# Designing a minibinder for holo-[acyl-carrier-protein] synthase

The target is holo-[acyl-carrier-protein] synthase from Anaerolineae.

Target sequence: MKLITGLDLVEIARFRQLNPEILSRFYERVFTPAEIEYIGKRFEAAAGIFCAKEAIVKALGCGIGPVSWQEVEIHHTADGMPQADLHGSALQLANQMGMQQCSISISHTREYASAVAVALLEDEESSKTQ

Starting binder: HKEPLSEKFRQELIEALRDIIEKDPDLPEAYRAIAQRFKEMLENGEIVEDSEEILDMILVMILFFLPLNAENQ

Modelled complex:
């Protein structure tokens, strides 16, 4: 059993100061419709969800390309707890790695948003090297 | 259909990439070359609405590397 982690930090001002047409396109490419509805006009929410996606992608070790941004979907429970749903190629990669439940936490200050992703990998994948 | 980018959006991407290239003298050479290549592709009309992967790379590069304006501080 192996623990993997990913962490990301971003300045909220990078979203606030981005040209509106570029920001709109970024939202369309990176966020699902449900995430956009959740974010609304709150730049801290956009930065937080983006950080969570980045943290998960770092934990997966693949970068964007094999996995699209929208395949890593962030939603919130009734209690406001962020949770990740993996789809498509992201889900396939997680299954290949033996990834268990991926837990995330999102936080922000006035200036920064950050997120951490933590997951456990099953040891069965390490036995294939023998 | 391979729909071209709107002229306004294409020019805004070009301007943002130019600012990245010019305003960060410490930008690693590899990133500067990539930004310059993306700028050239935009200038030549090689990037269209269906160029999803390249557009994603450009948008993320702009988010992370475009300098913040002091007037918003």
């Amino acid at each position: 059993m192996k623990l993997i982690t990913g962490l990301d930090l971003v300045e909220i001002a990078r979203f606030r100061q981005l040209n509106p047409e570029i920001l709109s396109r970024f939202y369309e490419r990176v966020f699902t419709p449900a995430e956009i509805e959740y974010i609304g006009k709150r730049f801290e929410a956009a930065a937080g969800i983006f950080c969570a996606k980045e943290a998960i992608v770092k934990a997966l070790g693949c970068g964007i390309g094999p996995v699209s941004w929208q395949e890593v979907e962030i939603h919130h429970t009734a209690d406001g707890m962020p949770q990740a749903d993996l789809h498509g190629s992201a889900l396939q990669l997680a299954n290949q790695m033996g990834m268990q439940q991926c837990s995330i936490s999102i936080s922000h200050t006035r200036e920064y948003a950050s997120a951490v992703a933590v997951a456990l990998l099953e040891d069965e994948e390490s036995s294939k090297t023998q | 259909h391979k729909e071209p980018l709107s002229e306004k959006f294409r020019q805004e991407l070009i301007e943002a990439l130019r600012d990245i290239i010019e305003k960060d003298p410490d930008l690693p050479e590899a990133y500067r070359a990539i930004a310059q290549r993306f700028k050239e592709m935009l200038e030549n009309g090689e990037i269209v609405e269906d160029s999803e992967e390249i557009l994603d790379m450009i948008l993320v590069m702009i988010l992370f590397f475009l300098p913040l304006n002091a007037e918003n501080q």

All structures and effects on binding here are computed predictions, not measurements.

## Helix 3 and the tail

Step 1 is L55I, and the modelled interface is less stable than the starting design's. Leu55, in binder helix 3, only grazes target Arg25, whereas isoleucine packs against target Arg29. Binder Glu49 and Glu52 lose their salt bridges to these arginines, and binder Asp50 engages them instead. The branched side chain may unsettle this charged network. The starting design remains the running best.

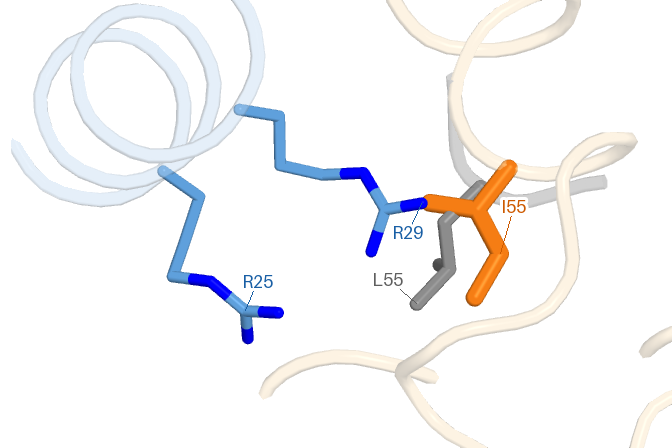
L55I near target Arg25 and Arg29, with the old side chain gray, the new one orange and target residues blue. Dashes in these pictures mark polar contacts in a single prediction; the discussion ignores those that don't recur across predictions.

Step 2, the L68S variant, is predicted to be a much weaker binder than the running best. Leu68, in the binder's C-terminal tail, rests on target Ala13, Arg14 and Gln17. With small, polar serine, no reliable placement of the binder emerges, which suggests that leucine is a hydrophobic anchor. Leu68 stays.

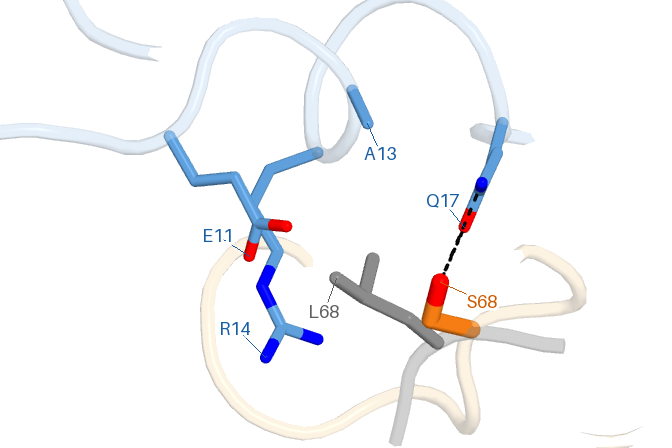
L68S with target Glu11, Ala13, Arg14 and Gln17.

## Helix 1 and the flanking loops

Step 3 is E12A, and its predicted hold on the target is far firmer. Glu12, in binder helix 1, sits near the like charge of target Glu21, while alanine packs against target Ile22. Trading repulsion for a nonpolar contact probably explains the gain, even though binder Asp56 stops packing on target Arg29. This variant becomes the running best.

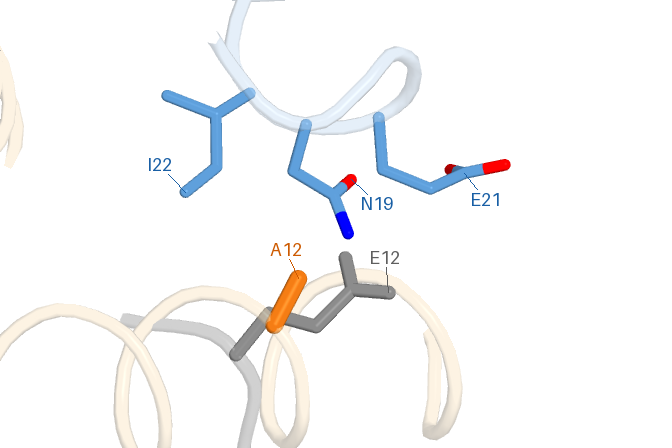
E12A with target Asn19, Glu21 and Ile22.

For step 4, N72Q, computed binding is essentially flat. Neither amide makes a lasting target contact from this position near the binder's C-terminus, so the extra length has little to act on. Asn72 is retained.

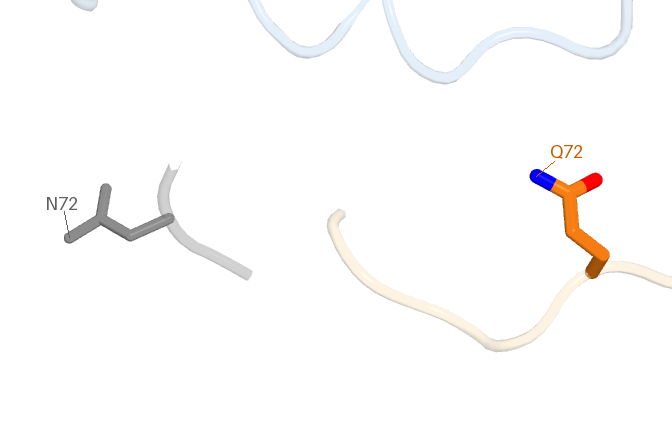
N72Q, with the old binder superimposed on the new pose and no target residue near enough to show.

Step 5, K8D, is expected to impair binding severely. Lys8, in binder helix 1, packs against target Glu21 and forms a salt bridge with it. Aspartate is short and negative, and scarcely reaches that glutamate. Binder Glu49 also cedes target Arg25 to binder Asp50. Reversing the charge is the likely cause, and the substitution is dropped.

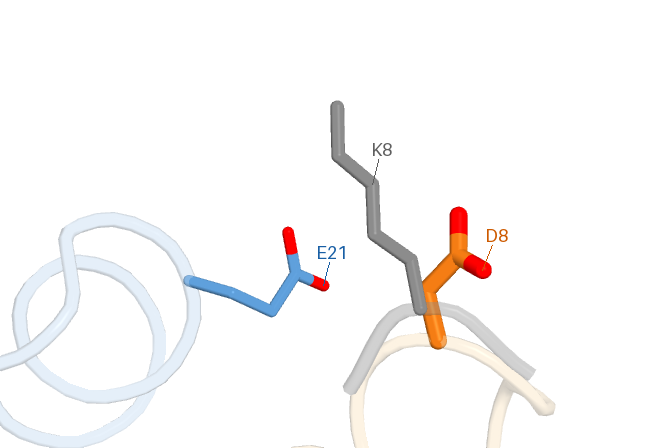
K8D beside target Glu21.

In step 6, the prediction is that K8R would leave binding about the same. Arginine preserves both the packing and the salt bridge with target Glu21. Together with step 5, this suggests that the position needs a long, positive side chain, and that either basic residue serves. The running best keeps Lys8.

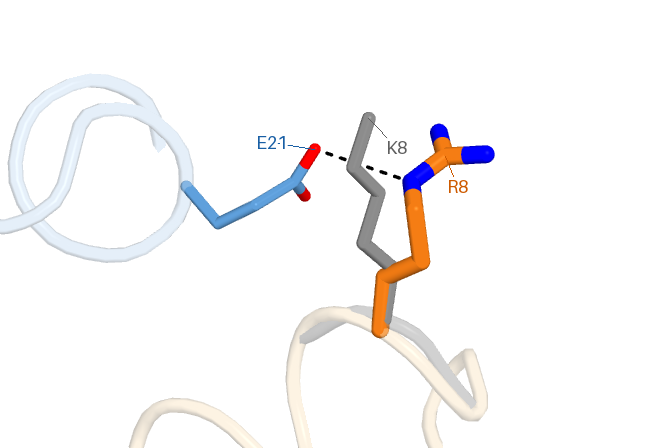
K8R beside target Glu21.

After step 7, E49R, the modelled interface is far less stable. Glu49, in the binder loop before helix 3, pairs with target Arg25, but arginine finds no steady partner. Binder Asp50 takes over that pairing, while the bridge from binder Lys8 to target Glu21 disappears. A positive charge seems ill suited to this basic patch, and Glu49 stays.

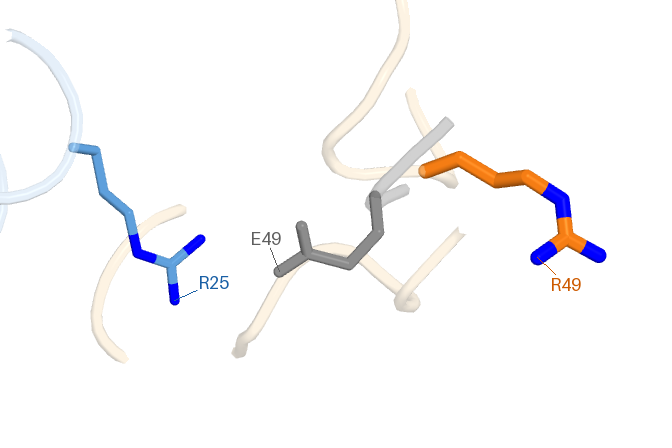
E49R beside target Arg25.

Step 8, the A12S variant, is a weaker predicted binder than the running best. Serine packs on target Ile22 just as alanine does, so the contacts alone do not explain the decline. A hydroxyl may be less welcome against this hydrocarbon side chain, and serine also favors a helix less. Ala12 is kept.

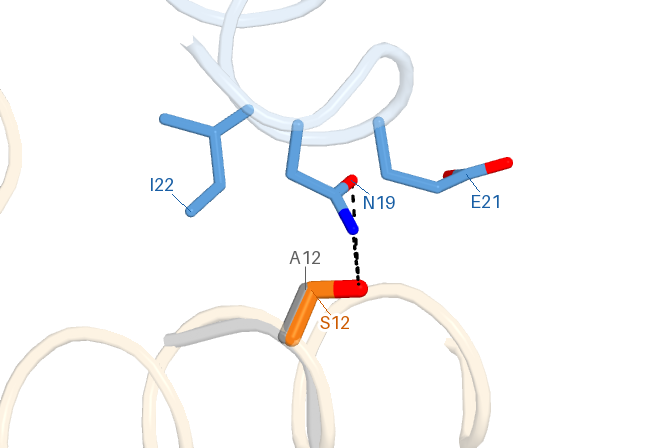
A12S with target Asn19, Glu21 and Ile22.

## The tail and the end of helix 3

Step 9 is L68D, whose computed hold on the target is much looser. Leucine's packing on target Ala13, Arg14 and Gln17 gives way to a carboxylate near the negative target Glu11. Binder Asn69 also loses its backbone hydrogen bond to target Gln17. Repulsion may contribute, but the loss of nonpolar bulk is what aspartate and serine have in common. Leu68 remains.

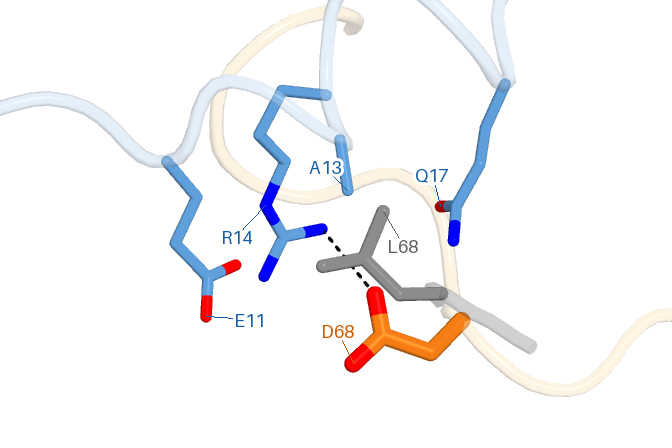
L68D with target Glu11, Ala13, Arg14 and Gln17.

For step 10, I62D, predicted binding is sharply down. Ile62, in binder helix 3, lies against target Ile22, and with aspartate the complex cannot be modelled with confidence. Burying a charge against a hydrophobic surface is costly, which probably accounts for the result. The substitution is not kept.

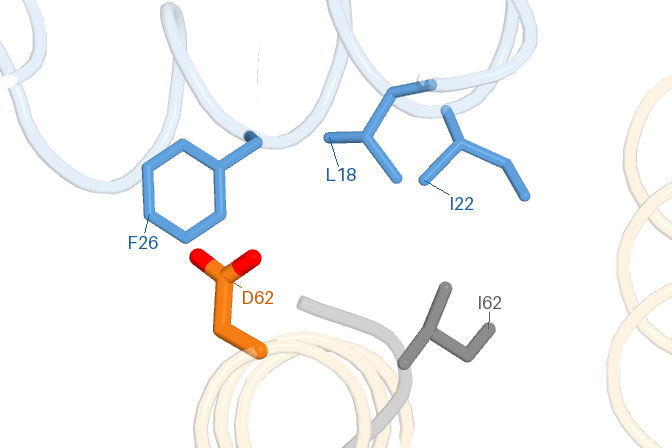
I62D, with the variant superimposed on the earlier pose, near target Leu18, Ile22 and Phe26.

Step 11, F64R, is expected to improve binding greatly. Phe64, at the end of binder helix 3, packs on target Phe50 and makes a backbone hydrogen bond to target Arg14. Arginine keeps that bond, forms salt bridges with target Asp8 and Glu54, and hydrogen-bonds to the backbone of target Leu9. Binder Val60 now covers target Phe50, and binder Asp56 again packs on target Arg29.

The gain likely comes from a long, positive side chain reaching acidic groups that phenylalanine cannot pair with. The running best now carries E12A/F64R.

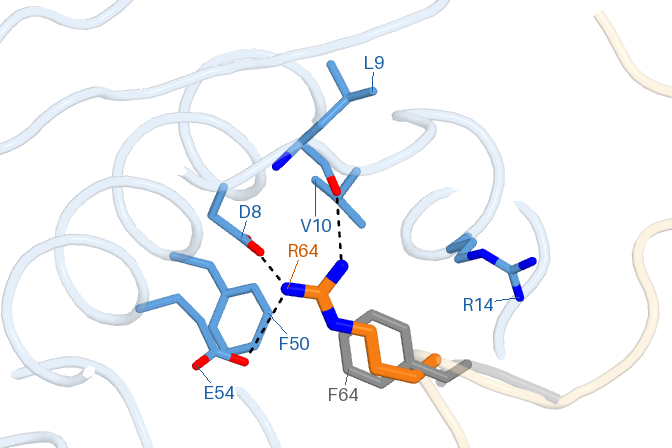
F64R with target Asp8, Leu9, Val10, Arg14, Phe50 and Glu54.

## The binder's loops

In step 12, the prediction is that E3T would make little difference to binding. Neither glutamate nor threonine holds a target contact from the binder's N-terminal loop. Binder Arg64 comes near the like charge of target Lys58, with no evident cost. Glu3 stays.

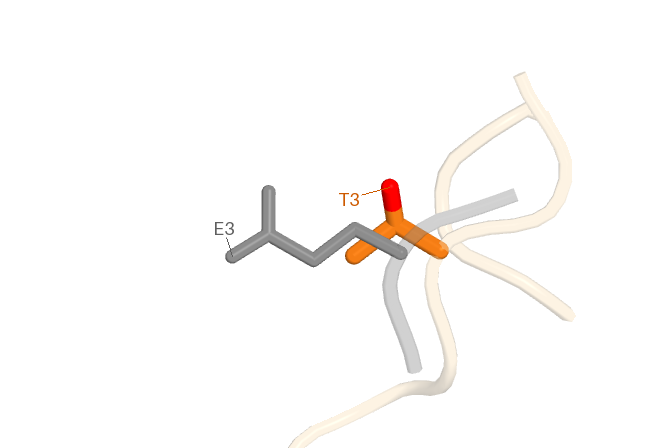
E3T, with no target residue near enough to show.

After step 13, D50Q, the modelled interface is about as stable as before. Binder Asp50 engages target Arg25 in some other variants, but in the running best it has no steady target contact, and neither does glutamine. Its charge appears dispensable, unlike that of its neighbor Glu49. The running best is unchanged.

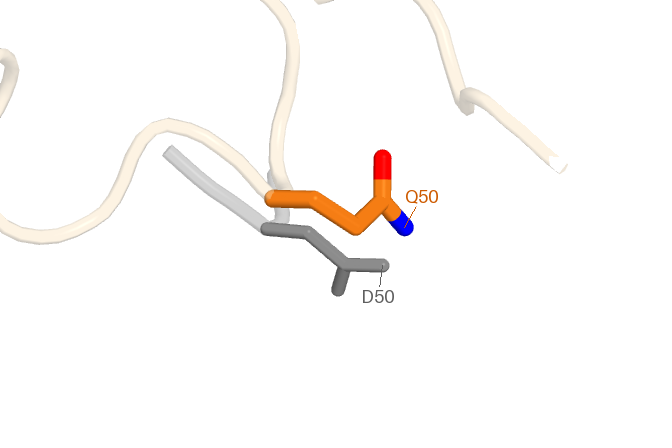
D50Q, with no target residue near enough to show.

## The central patch and its rim

Step 14, the L63D variant, is predicted to be a far weaker binder. Leu63, in binder helix 3, nestles among target Arg14, Phe15, Phe26 and Phe50. Aspartate retains the backbone hydrogen bond to Arg14 but packs only on Phe26 and Phe50. Other contacts go too, including binder Lys8's salt bridge and binder Val60's packing on target Phe50. This aromatic pocket seems to accommodate a charge poorly, and Leu63 is retained.

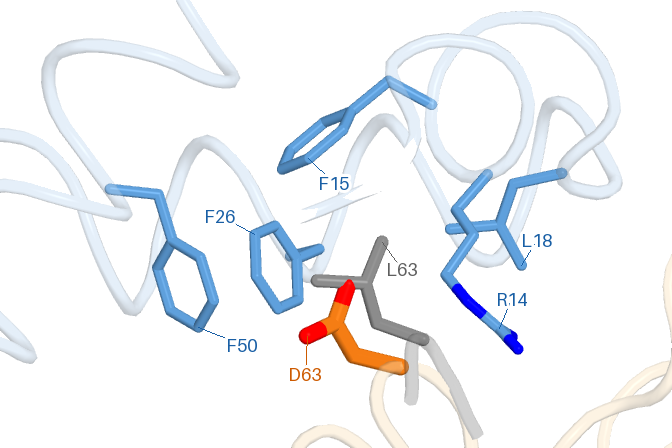
L63D with target Arg14, Phe15, Leu18, Phe26 and Phe50.

Step 15 is F9L, and its computed hold is neither appreciably firmer nor looser. In binder helix 1, leucine packs on target Glu21, Ile22 and Arg25 as phenylalanine does, and binder Leu55 also settles against Arg25. Hydrophobic bulk appears sufficient without an aromatic ring. Phe9 stays.

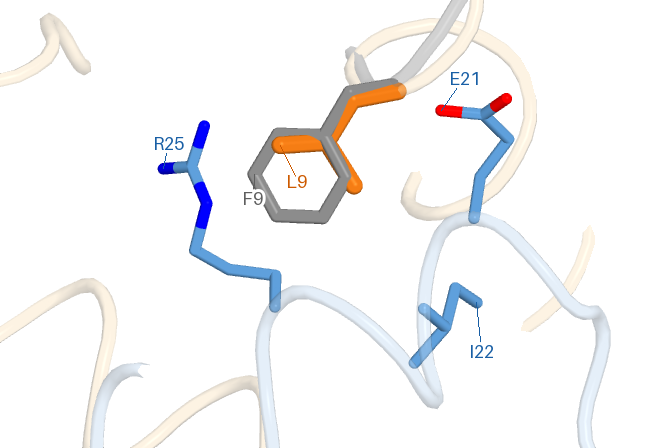
F9L with target Glu21, Ile22 and Arg25.

Step 16 revisits N72Q, now alongside Arg64, and predicted binding is again flat. Binder Asn72 brushes target Gln17, and the longer glutamine packs against it. An added contact at the edge of the interface need not bring a gain, and this substitution is not adopted.

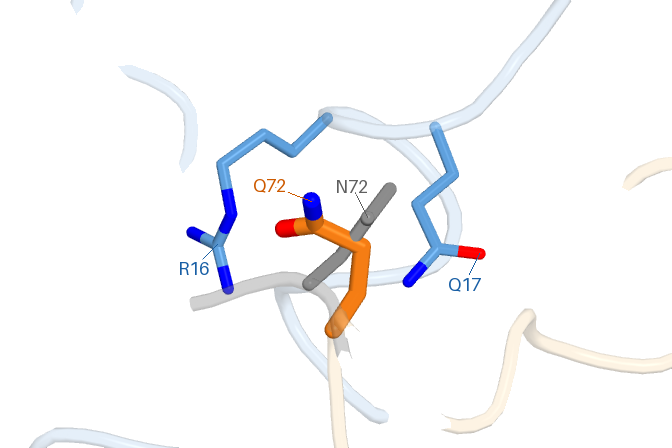
N72Q with target Arg16 and Gln17.

Step 17, E53L, is expected to impair binding badly. Glu53, in binder helix 3, makes only glancing contact with target Ile64 and Gly65, while leucine packs on Gly65. However, binder Lys8, Glu49 and Glu52 lose their salt bridges to target Glu21, Arg25 and Arg29, respectively. New contacts from binder Asp50, Glu52 and Leu55 to those arginines apparently do not compensate. The leucine may shift how the binder sits, and it is dropped.

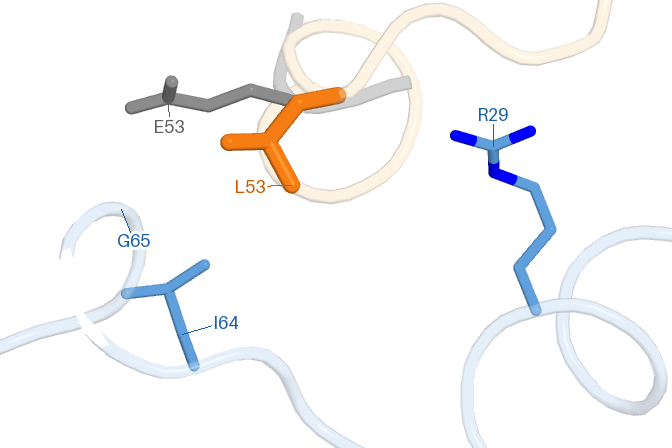
E53L with target Arg29, Ile64 and Gly65.

## The whole interface

The overall best design is E12A/F64R. It has a confidently modelled interface and is predicted to bind far better than the starting design.

Final binder: HKEPLSEKFRQALIEALRDIIEKDPDLPEAYRAIAQRFKEMLENGEIVEDSEEILDMILVMILRFLPLNAENQ

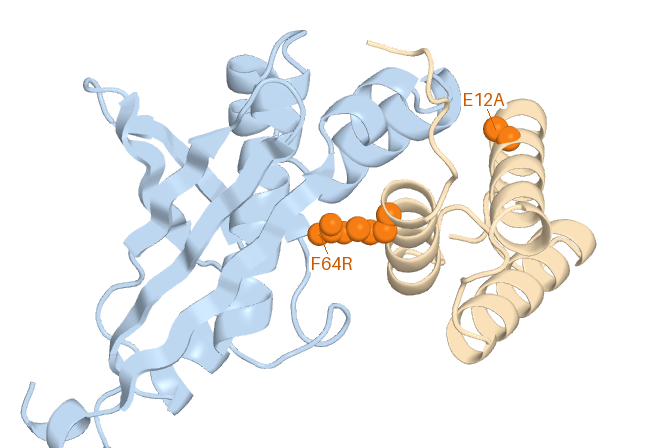
The final complex, with the target pale blue, the binder pale orange and the substituted side chains as orange spheres.

The predictions favor a hydrophobic center. Binder Leu63 fills the pocket of target Phe15, Phe26 and Phe50, binder Ile62 covers target Ile22, and binder Leu68 anchors the tail. Binder position 9 takes phenylalanine or leucine, and position 12 does best with small, nonpolar alanine among the residues tried. Binder Leu13, Leu59 and Val60 also pack on the target but were never varied.

Around that center, the predictions favor complementary charges: arginine at binder position 64 for target Asp8 and Glu54, lysine or arginine at position 8 for target Glu21, and glutamate at position 49 for target Arg25. Binder Glu52 and Asp56, also unvaried, pair with target Arg29.

The predictions disfavor aspartate in the hydrophobic sites, serine at binder positions 12 and 68, acids facing target Glu21 and a positive charge facing target Arg25. They also disfavor L55I and E53L, which add local packing but disturb the salt bridges. The substitutions tried at binder positions 3, 50 and 72 matter little.